Scientist: Which surface does this antibody Fv cover on its target, a DUF4406 domain-containing protein from Bacteroidales?

Target: MKIYISLPISGHDIEQVEARCIFTAAMLQEQGHTPISPLELDHRDPEDYEAVIGTDITALLCCDAVYFCKDWETSRGCRLEYQAAKIYGKEIILEQ

Starting design: VH: EVKLQQSGAELVKPGASVKLSCTASGFTYGYAVTHWVKQRPGQGLEWIGRISNYDKKTKYDPKFQGKATITVDMYSNIAYLRLTSLTSEDTAVYYCGRYTSGNGLGLWGAGTTVTVSS VL: DIELTQSPSSVPVTLGESVSISCRSSTSLLEGSEYEILYWFLQRPGQSPQLLIYYVSNRASGVSDRFSGSGSGTDFTLRISRVEAGDFGVYYCLQLTKSPGTFGSGTKLEIK

Here is the predicted structure of the unmutated complex.
């Protein structure tokens, strides 16, 4: 499956966020999936937060499933991604 | 192919300031963290600090507080290192390094030599 | 601040030999952190650093499988099997787990 990774970024230690993305992607890849990380997306204008969010949602909608990392509920972006996944019938996978 | 292009060598007088640049080319926009590293002649690597363009937050080694200022121009994809009140201790090669997804801190510039001479 | 102490500071090596390089942290990198952000670099004479290993044990793209990283907490090791001419230079560990980031003292690998 193509699986979008949803995780909190804002307000977190960026070095730990980088590591979480890499290890989550590796785990999904070992399970035979194609991980899609928000850190790898082409955000043409990083300061345009609406455009960034739009790019992330587009990538999510092109996936079969969304993997939600721990503490996703504390993130506005993750909560938006959760609703998008529900509305458009994407498989929702929650990190234990 | 992604490259980090660093600005040219600097010969400066004590007490002056210098601003070094690190330009990413062939790179897509988005998440980036740029690190700056110092190496004095014949010595090891010293971490100066880094800036994340995601939230524009910086981290510095306390030894460089007040000496170094790291900034980024997200639109042009250029990171900067400004050094002030230069002394002979600032004579070094300065490297920029950048996070690359899937490899951590794997992309490095060729370095900029700064020489502080009276 | 975390201090990273590398040993040995210098090691003469014959081509084809295997060698281990140690990086010891003054404080556990797992204390209060989920991931150990520990890197290994090689700096050849006159060159910029080259990433070998990221996050303790992961080889960077294009790096020979003769290089491997291991360890946890306070003790980390870089192993180099079948040393080749291109492996000579100075090896550095770097931790970014705790602020500020810190480099190890360096280990020079030189021909015997």
């Amino acid at each position: 499956m193509k699986i979008y990774i949803s995780l909190p970024i804002s307000g977190h230690d960026i070095e730990q966020v980088e590591a979480r993305c890499i290890f989550t992607a590796a785990m999904l890849q070992e399970q035979g999936h194609t991980p899609i990380s928000p850190l790898e997306l082409d955000h043409r204008d990083p300061e345009d937060y609406e455009a960034v969010i739009g790019t992330d949602i587009t990538a999510l909608l092109c996936c079969d499933a969304v993997y939600f990392c721990k503490d996703w509920e504390t993130s506005r972006g993750c909560r938006l991604e959760y609703q998008a996944a529900k509305i458009y019938g994407k498989e929702i996978i929650l990190e234990q | 192919e992604v490259k980090l292009q660093q600005s040219g060598a600097e010969l400066v007088k004590p007490g002056a300031s210098v601003k070094l640049s690190c330009t990413a080319s062939g790179f897509t926009y988005g998440y980036a963290v740029t690190h700056w590293v110092k190496q004095r002649p014949g010595q090891g690597l010293e971490w100066i600090g880094r800036i994340s363009n995601y939230d524009k937050k910086t981290k510095y080694d306390p030894k460089f507080q007040g000496k170094a200022t790291i900034t980024v121009d997200m639109y042009s994809n250029i990171a900067y290192l400004r050094l002030t009140s230069l002394t002979s201790e600032d004579t070094a090669v300065y490297y920029c390094g950048r996070y690359t997804s899937g490899n951590g801190l794997g992309l490095w510039g060729a370095g900029t030599t700064v020489t502080v001479s009276s | 601040d975390i201090e990273l102490t590398q040993s040995p500071s210098s090691v003469p090596v014959t081509l084809g030999e295997s060698v281990s390089i140690s990086c010891r942290s003054s404080t556990s990198l797992l204390e209060g952190s989920e991931y150990e952000i520990l890197y290994w670099f090689l700096q050849r004479p006159g060159q910029s650093p080259q990433l070998l290993i990221y996050y303790v044990s992961n080889r960077a793209s294009g790096v020979s499988d003769r290089f491997s990283g291991s360890g946890s907490g306070t003790d980390f090791t870089l192993r180099i099997s079948r040393v080749e001419a291109g492996d000579f230079g100075v090896y550095y560990c770097l931790q970014l787990t705790k602020s500020p980031g810190t480099f190890g003292s360096g280990t020079k690998l030189e021909i015997k």

Colleague: It covers the helix from Ile14 to Phe23, the loop before it, and the largely acidic stretch from Pro38 to Glu47. Numbering is sequential along each chain, and residues not marked heavy-chain or light-chain are the target's. All structures and binding effects here are computed estimates, not measurements.

Scientist: The first step puts serine in place of heavy-chain Tyr99, which rests against Glu18 and Ile22. In the model, does the complex tighten or loosen?

Colleague: Neither, so the starting design remains the template, the best so far on which each step builds. Serine hydrogen-bonds to Glu18 and heavy-chain Ser101 reaches Leu39, perhaps offsetting the lost ring.

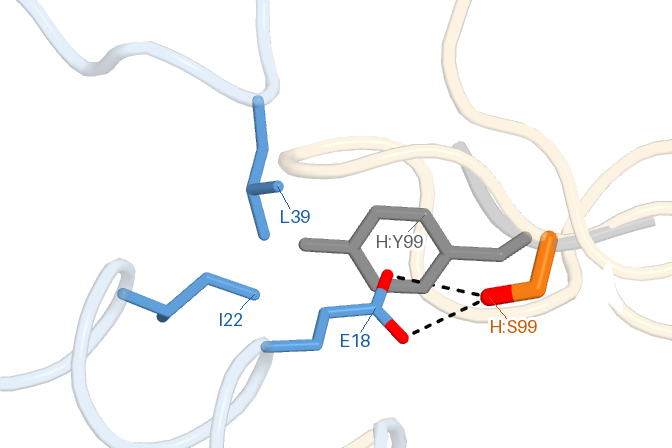
Serine in place of heavy-chain Tyr99 near Glu18, Ile22 and Leu39, with the old side chain gray, the new orange and target residues blue. Throughout, dashed lines are the polar contacts of just the one model drawn; a bond that most other predictions lack is treated as absent in the text.

Scientist: Does methionine in place of heavy-chain Gly102, which grazes Ile22, favour or disfavour predicted binding?

Colleague: It does neither, and the template stays. Methionine finds no lasting partner, so its greasy side chain probably goes unused.

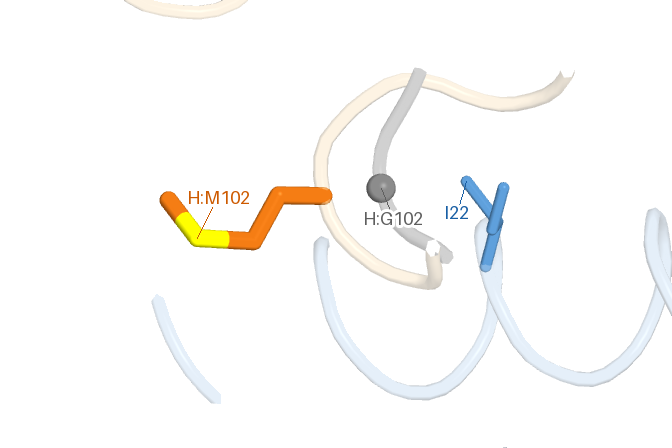
Methionine in place of heavy-chain Gly102, with Ile22.

Scientist: Take valine in place of heavy-chain Ser52, tryptophan in place of heavy-chain Gly102, and glutamate in place of light-chain Tyr35. The serine and glycine skim Ile14 and Ile22 respectively; the tyrosine lies against Gln16, Ala19, Arg20 and Phe23. How does predicted binding change?

Colleague: It erodes, so these are dropped. Valine meets Ile14 and tryptophan holds nothing steadily. Glutamate keeps the backbone hydrogen bond to Gln16 but stops packing against Gln16 and Arg20, while light-chain Glu34 loses both as partners. Removing the ring may be costly, though no substitution is isolated.

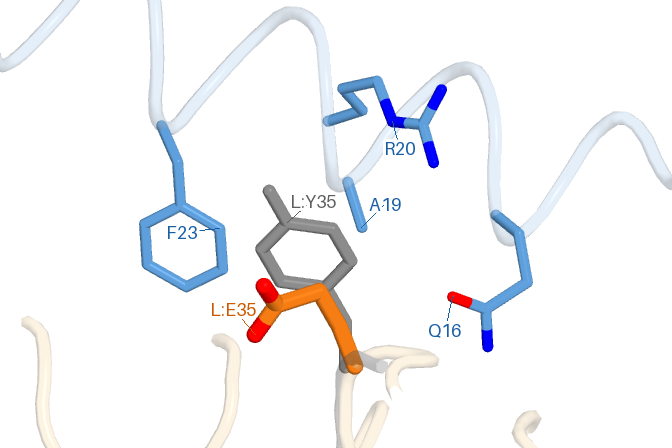
Glutamate in place of light-chain Tyr35, with Gln16, Ala19, Arg20 and Phe23.

Scientist: Next is phenylalanine in place of both heavy-chain Tyr29 and light-chain Tyr55, with valine in place of light-chain Glu34. The first brushes Leu41 to His43, the second covers Ala19, Ile22 and Phe23, and the glutamate bonds to Gln16 and Arg20. Does the model say this helps or harms?

Colleague: It harms, and the template stands. Light-chain Phe55 keeps its packing, but heavy-chain Phe29 has no steady contact and valine cannot form the Arg20 salt bridge. The blame cannot be apportioned.

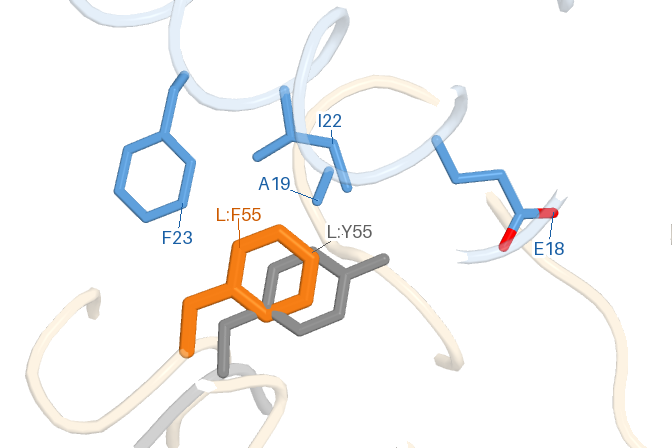
Phenylalanine in place of light-chain Tyr55, with Glu18, Ala19, Ile22 and Phe23.

Scientist: Does tyrosine in place of light-chain Leu96, which just reaches Glu15, compromise predicted recognition?

Colleague: Yes, so leucine stays. Tyrosine hydrogen-bonds to Glu15, but light-chain Glu34 and Tyr35 lose their backbone bonds to Gln16, and the Arg20 salt bridge goes. The larger ring may push the helix out of register.

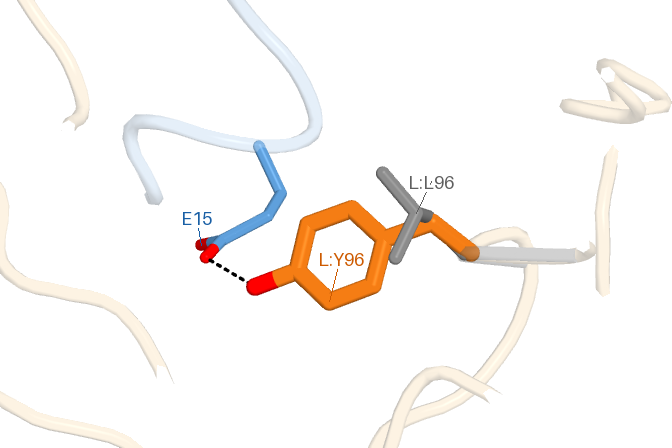
Tyrosine in place of light-chain Leu96 near Glu15, with the old binder laid onto the new pose.

Scientist: Does lysine in place of heavy-chain Gly102, at the edge of Ile22, tighten or loosen the modelled complex?

Colleague: It tightens it, and lysine joins the template. It has no steady partner, so contacts don't explain the gain. Since methionine made no difference, positive charge near an acidic surface is a plausible reason.

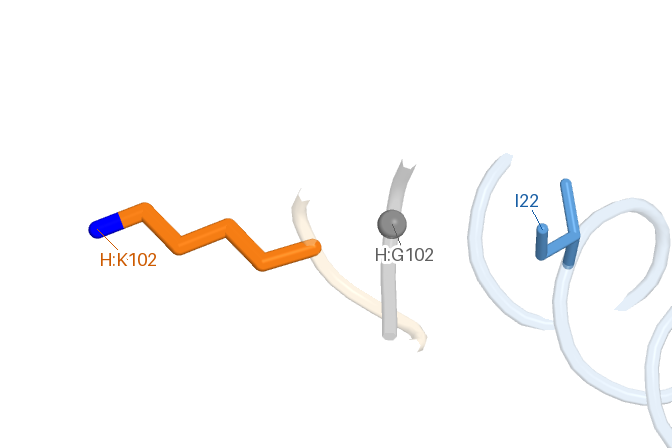
Lysine in place of heavy-chain Gly102, with Ile22.

Scientist: Light-chain Glu34 has a backbone hydrogen bond to Gln16 and a salt bridge to Arg20. Is asparagine in its place predicted to favour binding?

Colleague: It makes little difference and isn't kept. Asparagine merely leans on Gln16, and light-chain Tyr35 stops doing so. The salt bridge seems dispensable, perhaps because water competes for those charges.

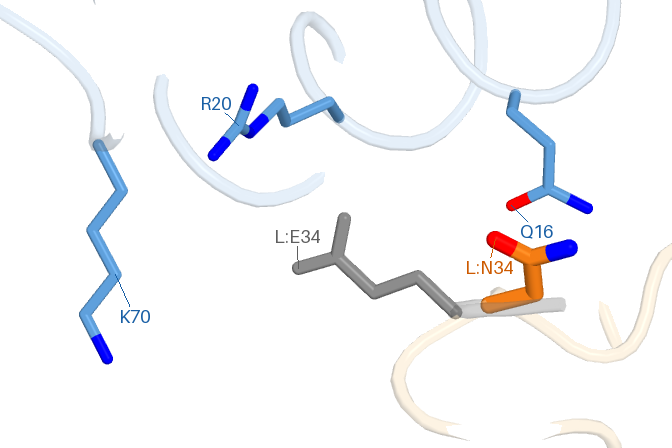
Asparagine in place of light-chain Glu34, with Gln16, Arg20 and Lys70.

Scientist: Consider threonine in place of heavy-chain Gly30, which skims Leu41 and His43, with serine in place of heavy-chain Tyr99, against Glu18 and Ile22. What happens to predicted binding?

Colleague: It stays much as it is, and so does the template. Threonine hydrogen-bonds to His43 and serine to Glu18, but heavy-chain Tyr75 leaves Asp45 and light-chain Glu34 loses its bond to Gln16. Gains and losses may cancel.

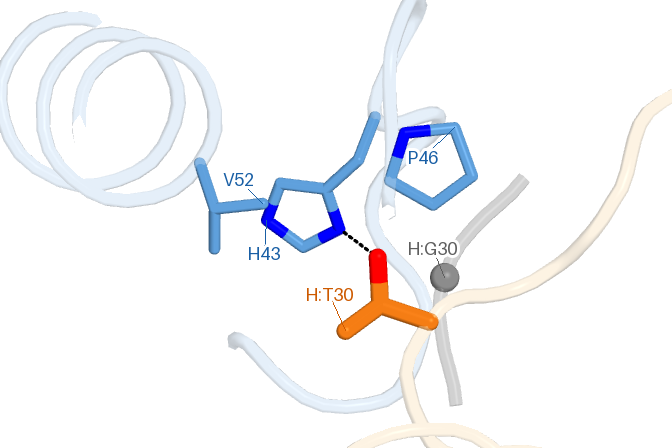
Threonine in place of heavy-chain Gly30 near His43, Pro46 and Val52, with the old binder laid onto the new pose.

Scientist: On the lysine-bearing template, does serine alone in place of heavy-chain Tyr99, against Glu18 and Ile22, help or harm in the model?

Colleague: Neither, really, so tyrosine stays. Again serine bonds to Glu18 and heavy-chain Ser101 meets Leu39, apparently an even trade.

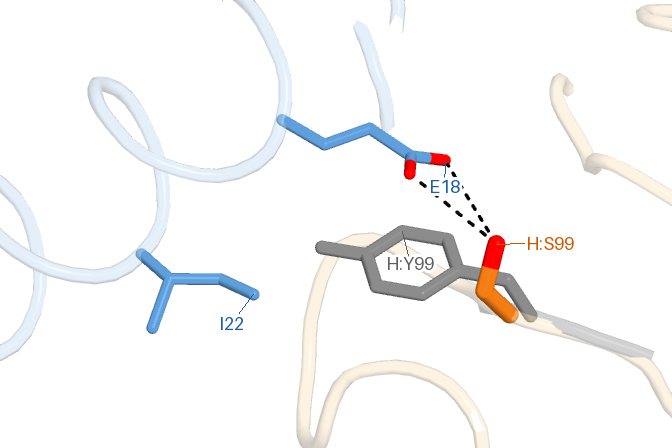
Serine in place of heavy-chain Tyr99, with Glu18 and Ile22.

Scientist: Now take proline in place of heavy-chain Ser101, which touches Glu40, and leucine in place of light-chain Ser99, which has no stable contact. Is predicted recognition compromised?

Colleague: No, it improves, and both enter the template. Proline stays against Glu40 and leucine reaches Glu15, although heavy-chain Lys59 loses its salt bridges to Asp13 and Glu15. A stiffer loop or the added packing could be responsible.

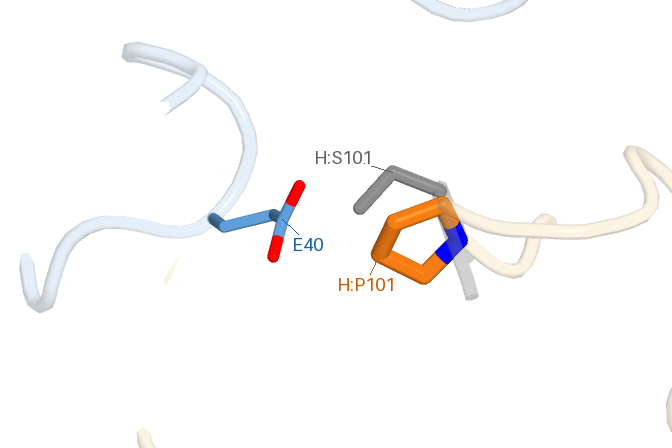
Proline in place of heavy-chain Ser101, with Glu40.

Scientist: In the heavy chain, put aspartate in place of Ser52, serine in place of Asn53, and glutamate in place of Tyr54. The first two graze the target's Ile14 and Pro46 respectively, and the tyrosine sits on its Ile9. Is the modelled complex tighter or looser?

Colleague: Looser, so none is kept. Glutamate leaves Ile9 for Pro46 and a hydrogen bond to His43, aspartate still only grazes Ile14, and serine loses touch. Lost hydrophobic packing and extra negative charge near an acidic surface may both contribute.

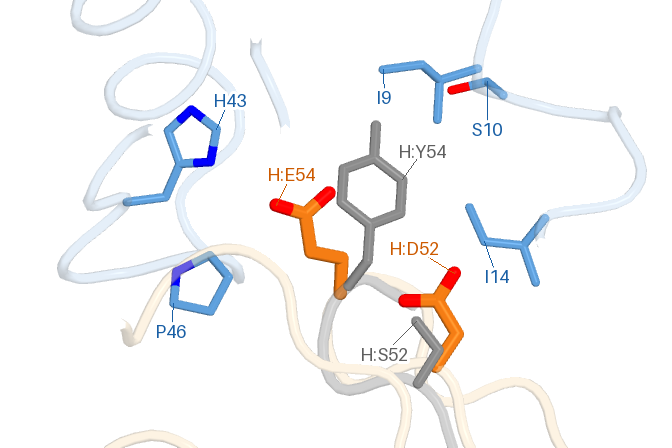
Glutamate in place of heavy-chain Tyr54 and aspartate in place of heavy-chain Ser52, with Ile9, Ser10, Ile14, His43 and Pro46.

Scientist: Does isoleucine in place of heavy-chain Gly30, lightly touching Leu41 to His43, favour or disfavour predicted binding?

Colleague: It disfavours binding, and glycine stays. Isoleucine nestles against His43 and Val52, but heavy-chain Tyr31 leaves Ile14 and Glu18. Threonine was tolerated earlier, so this larger, nonpolar side chain may shift the loop unhelpfully.

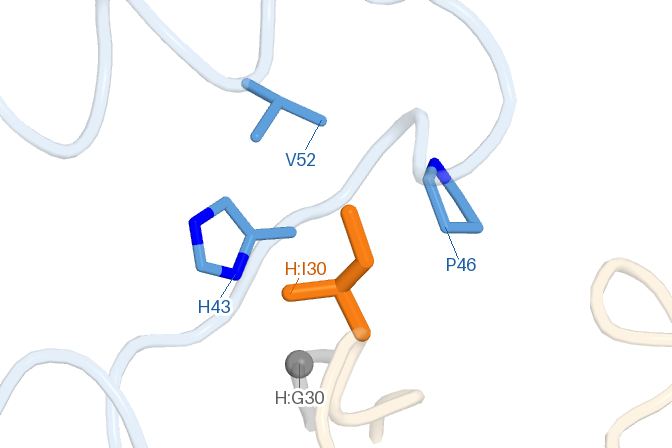
Isoleucine in place of heavy-chain Gly30 near His43, Pro46 and Val52, with the old binder laid onto the new pose.

Scientist: Combine phenylalanine in place of heavy-chain Tyr29, now against Arg44, serine in place of heavy-chain Tyr99, against Glu18 and Ile22, and glutamate in place of light-chain Ser33, grazing Gln16. How does predicted binding change?

Colleague: It erodes sharply, and the template holds. Phenylalanine keeps Arg44, serine bonds to Glu18, and glutamate still grazes Gln16. Heavy-chain Tyr31 moves from Ile14 and Glu18 to Pro38 and His43. Serine alone was harmless, so the missing hydroxyl or added charge is suspect, but the contacts don't explain so large a drop.

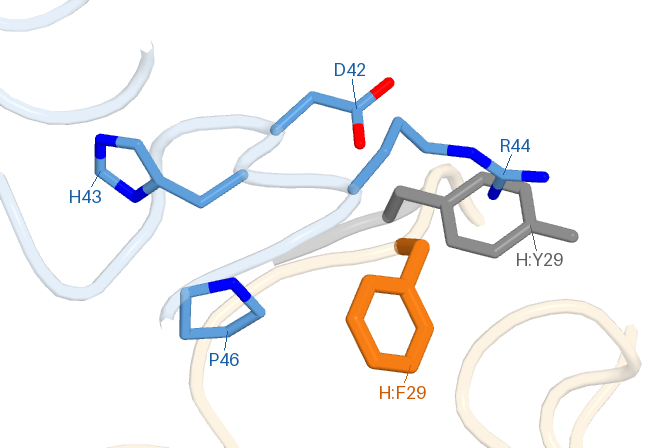
Phenylalanine in place of heavy-chain Tyr29, with Asp42, His43, Arg44 and Pro46.

Scientist: Take tryptophan in place of heavy-chain Tyr29, against Arg44, proline in place of heavy-chain Val33, skimming Ile14 and Glu18, and asparagine in place of light-chain Ser33, skimming Gln16. Does the model say this helps or harms?

Colleague: It harms, so they are discarded. Proline presses on Ile14 and Glu18 as heavy-chain Tyr31 leaves them, asparagine changes little, and tryptophan loses Arg44. The bigger ring may fit poorly, though any of the three could be responsible.

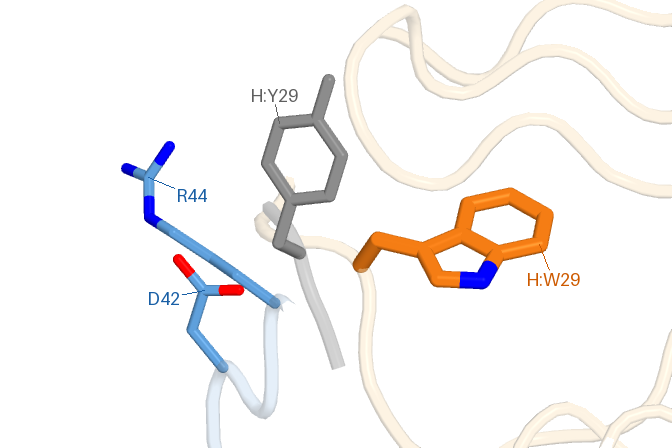
Tryptophan in place of heavy-chain Tyr29, with Asp42 and Arg44.

Scientist: In the heavy chain, put alanine in place of Val33, serine in place of Tyr99, and threonine in place of Asn103. On the target, the valine skims Ile14 and Glu18, the tyrosine contacts Glu18 and Ile22, and the asparagine brushes Ile22. Is predicted recognition compromised?

Colleague: No, it improves, and all three are kept. Serine bonds to Glu18, while alanine and threonine touch only lightly. Heavy-chain Tyr29 meets Glu40, and heavy-chain Tyr31 trades Ile14 and Glu18 for Ile9 and His43, so leaving the helix isn't necessarily costly. Smaller side chains may together allow a better fit.

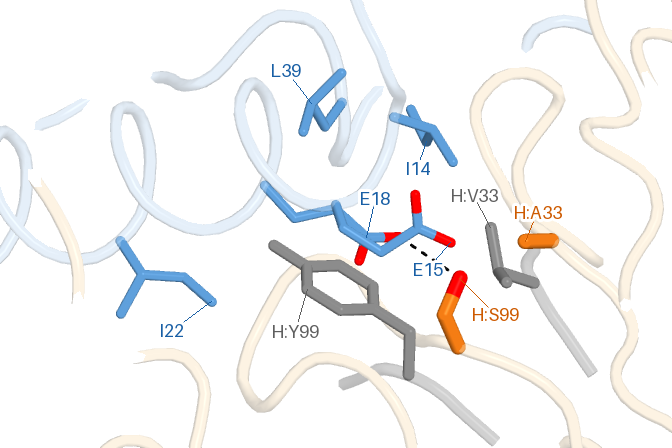
Serine in place of heavy-chain Tyr99 and alanine in place of heavy-chain Val33, with Ile14, Glu15, Glu18, Ile22 and Leu39.

Scientist: Which design is best overall?

Colleague: That one, with a confidently modelled interface and far better predicted binding than the start. It carries heavy-chain Ala33, Ser99, Pro101, Lys102 and Thr103, and light-chain Leu99.

Final design: VH: EVKLQQSGAELVKPGASVKLSCTASGFTYGYAATHWVKQRPGQGLEWIGRISNYDKKTKYDPKFQGKATITVDMYSNIAYLRLTSLTSEDTAVYYCGRSTPKTGLGLWGAGTTVTVSS VL: DIELTQSPSSVPVTLGESVSISCRSSTSLLEGSEYEILYWFLQRPGQSPQLLIYYVSNRASGVSDRFSGSGSGTDFTLRISRVEAGDFGVYYCLQLTKLPGTFGSGTKLEIK

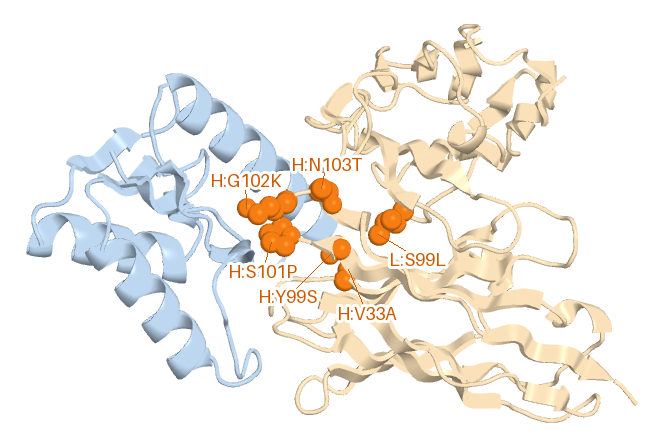
The whole final complex, with the target pale blue, the binder pale orange, and side chains that differ from the start as orange spheres.

Scientist: What does this target want from a binder?

Colleague: The predictions favour aromatic cover on its hydrophobic patches: light-chain Tyr35 and Tyr55 over Ala19, Ile22 and Phe23, and heavy-chain Tyr31 against Ile9, Pro38, Leu39 and His43. They favour positive charges facing its acids: heavy-chain Arg50 with Asp13 and Glu15, heavy-chain Lys56 with Glu47, and heavy-chain Lys102, which ends up paired with Glu40.

Compact side chains suit heavy-chain positions 33, 99 and 101 in combination, the serine bonding to Glu18 and the proline resting on Leu39 and Glu40. The models argue against large hydrophobic residues at heavy-chain 30 and a bulky ring at light-chain 96. Less certainly, since the substitutions came in groups, they discourage adding acidic residues or replacing heavy-chain Tyr29 and Tyr54.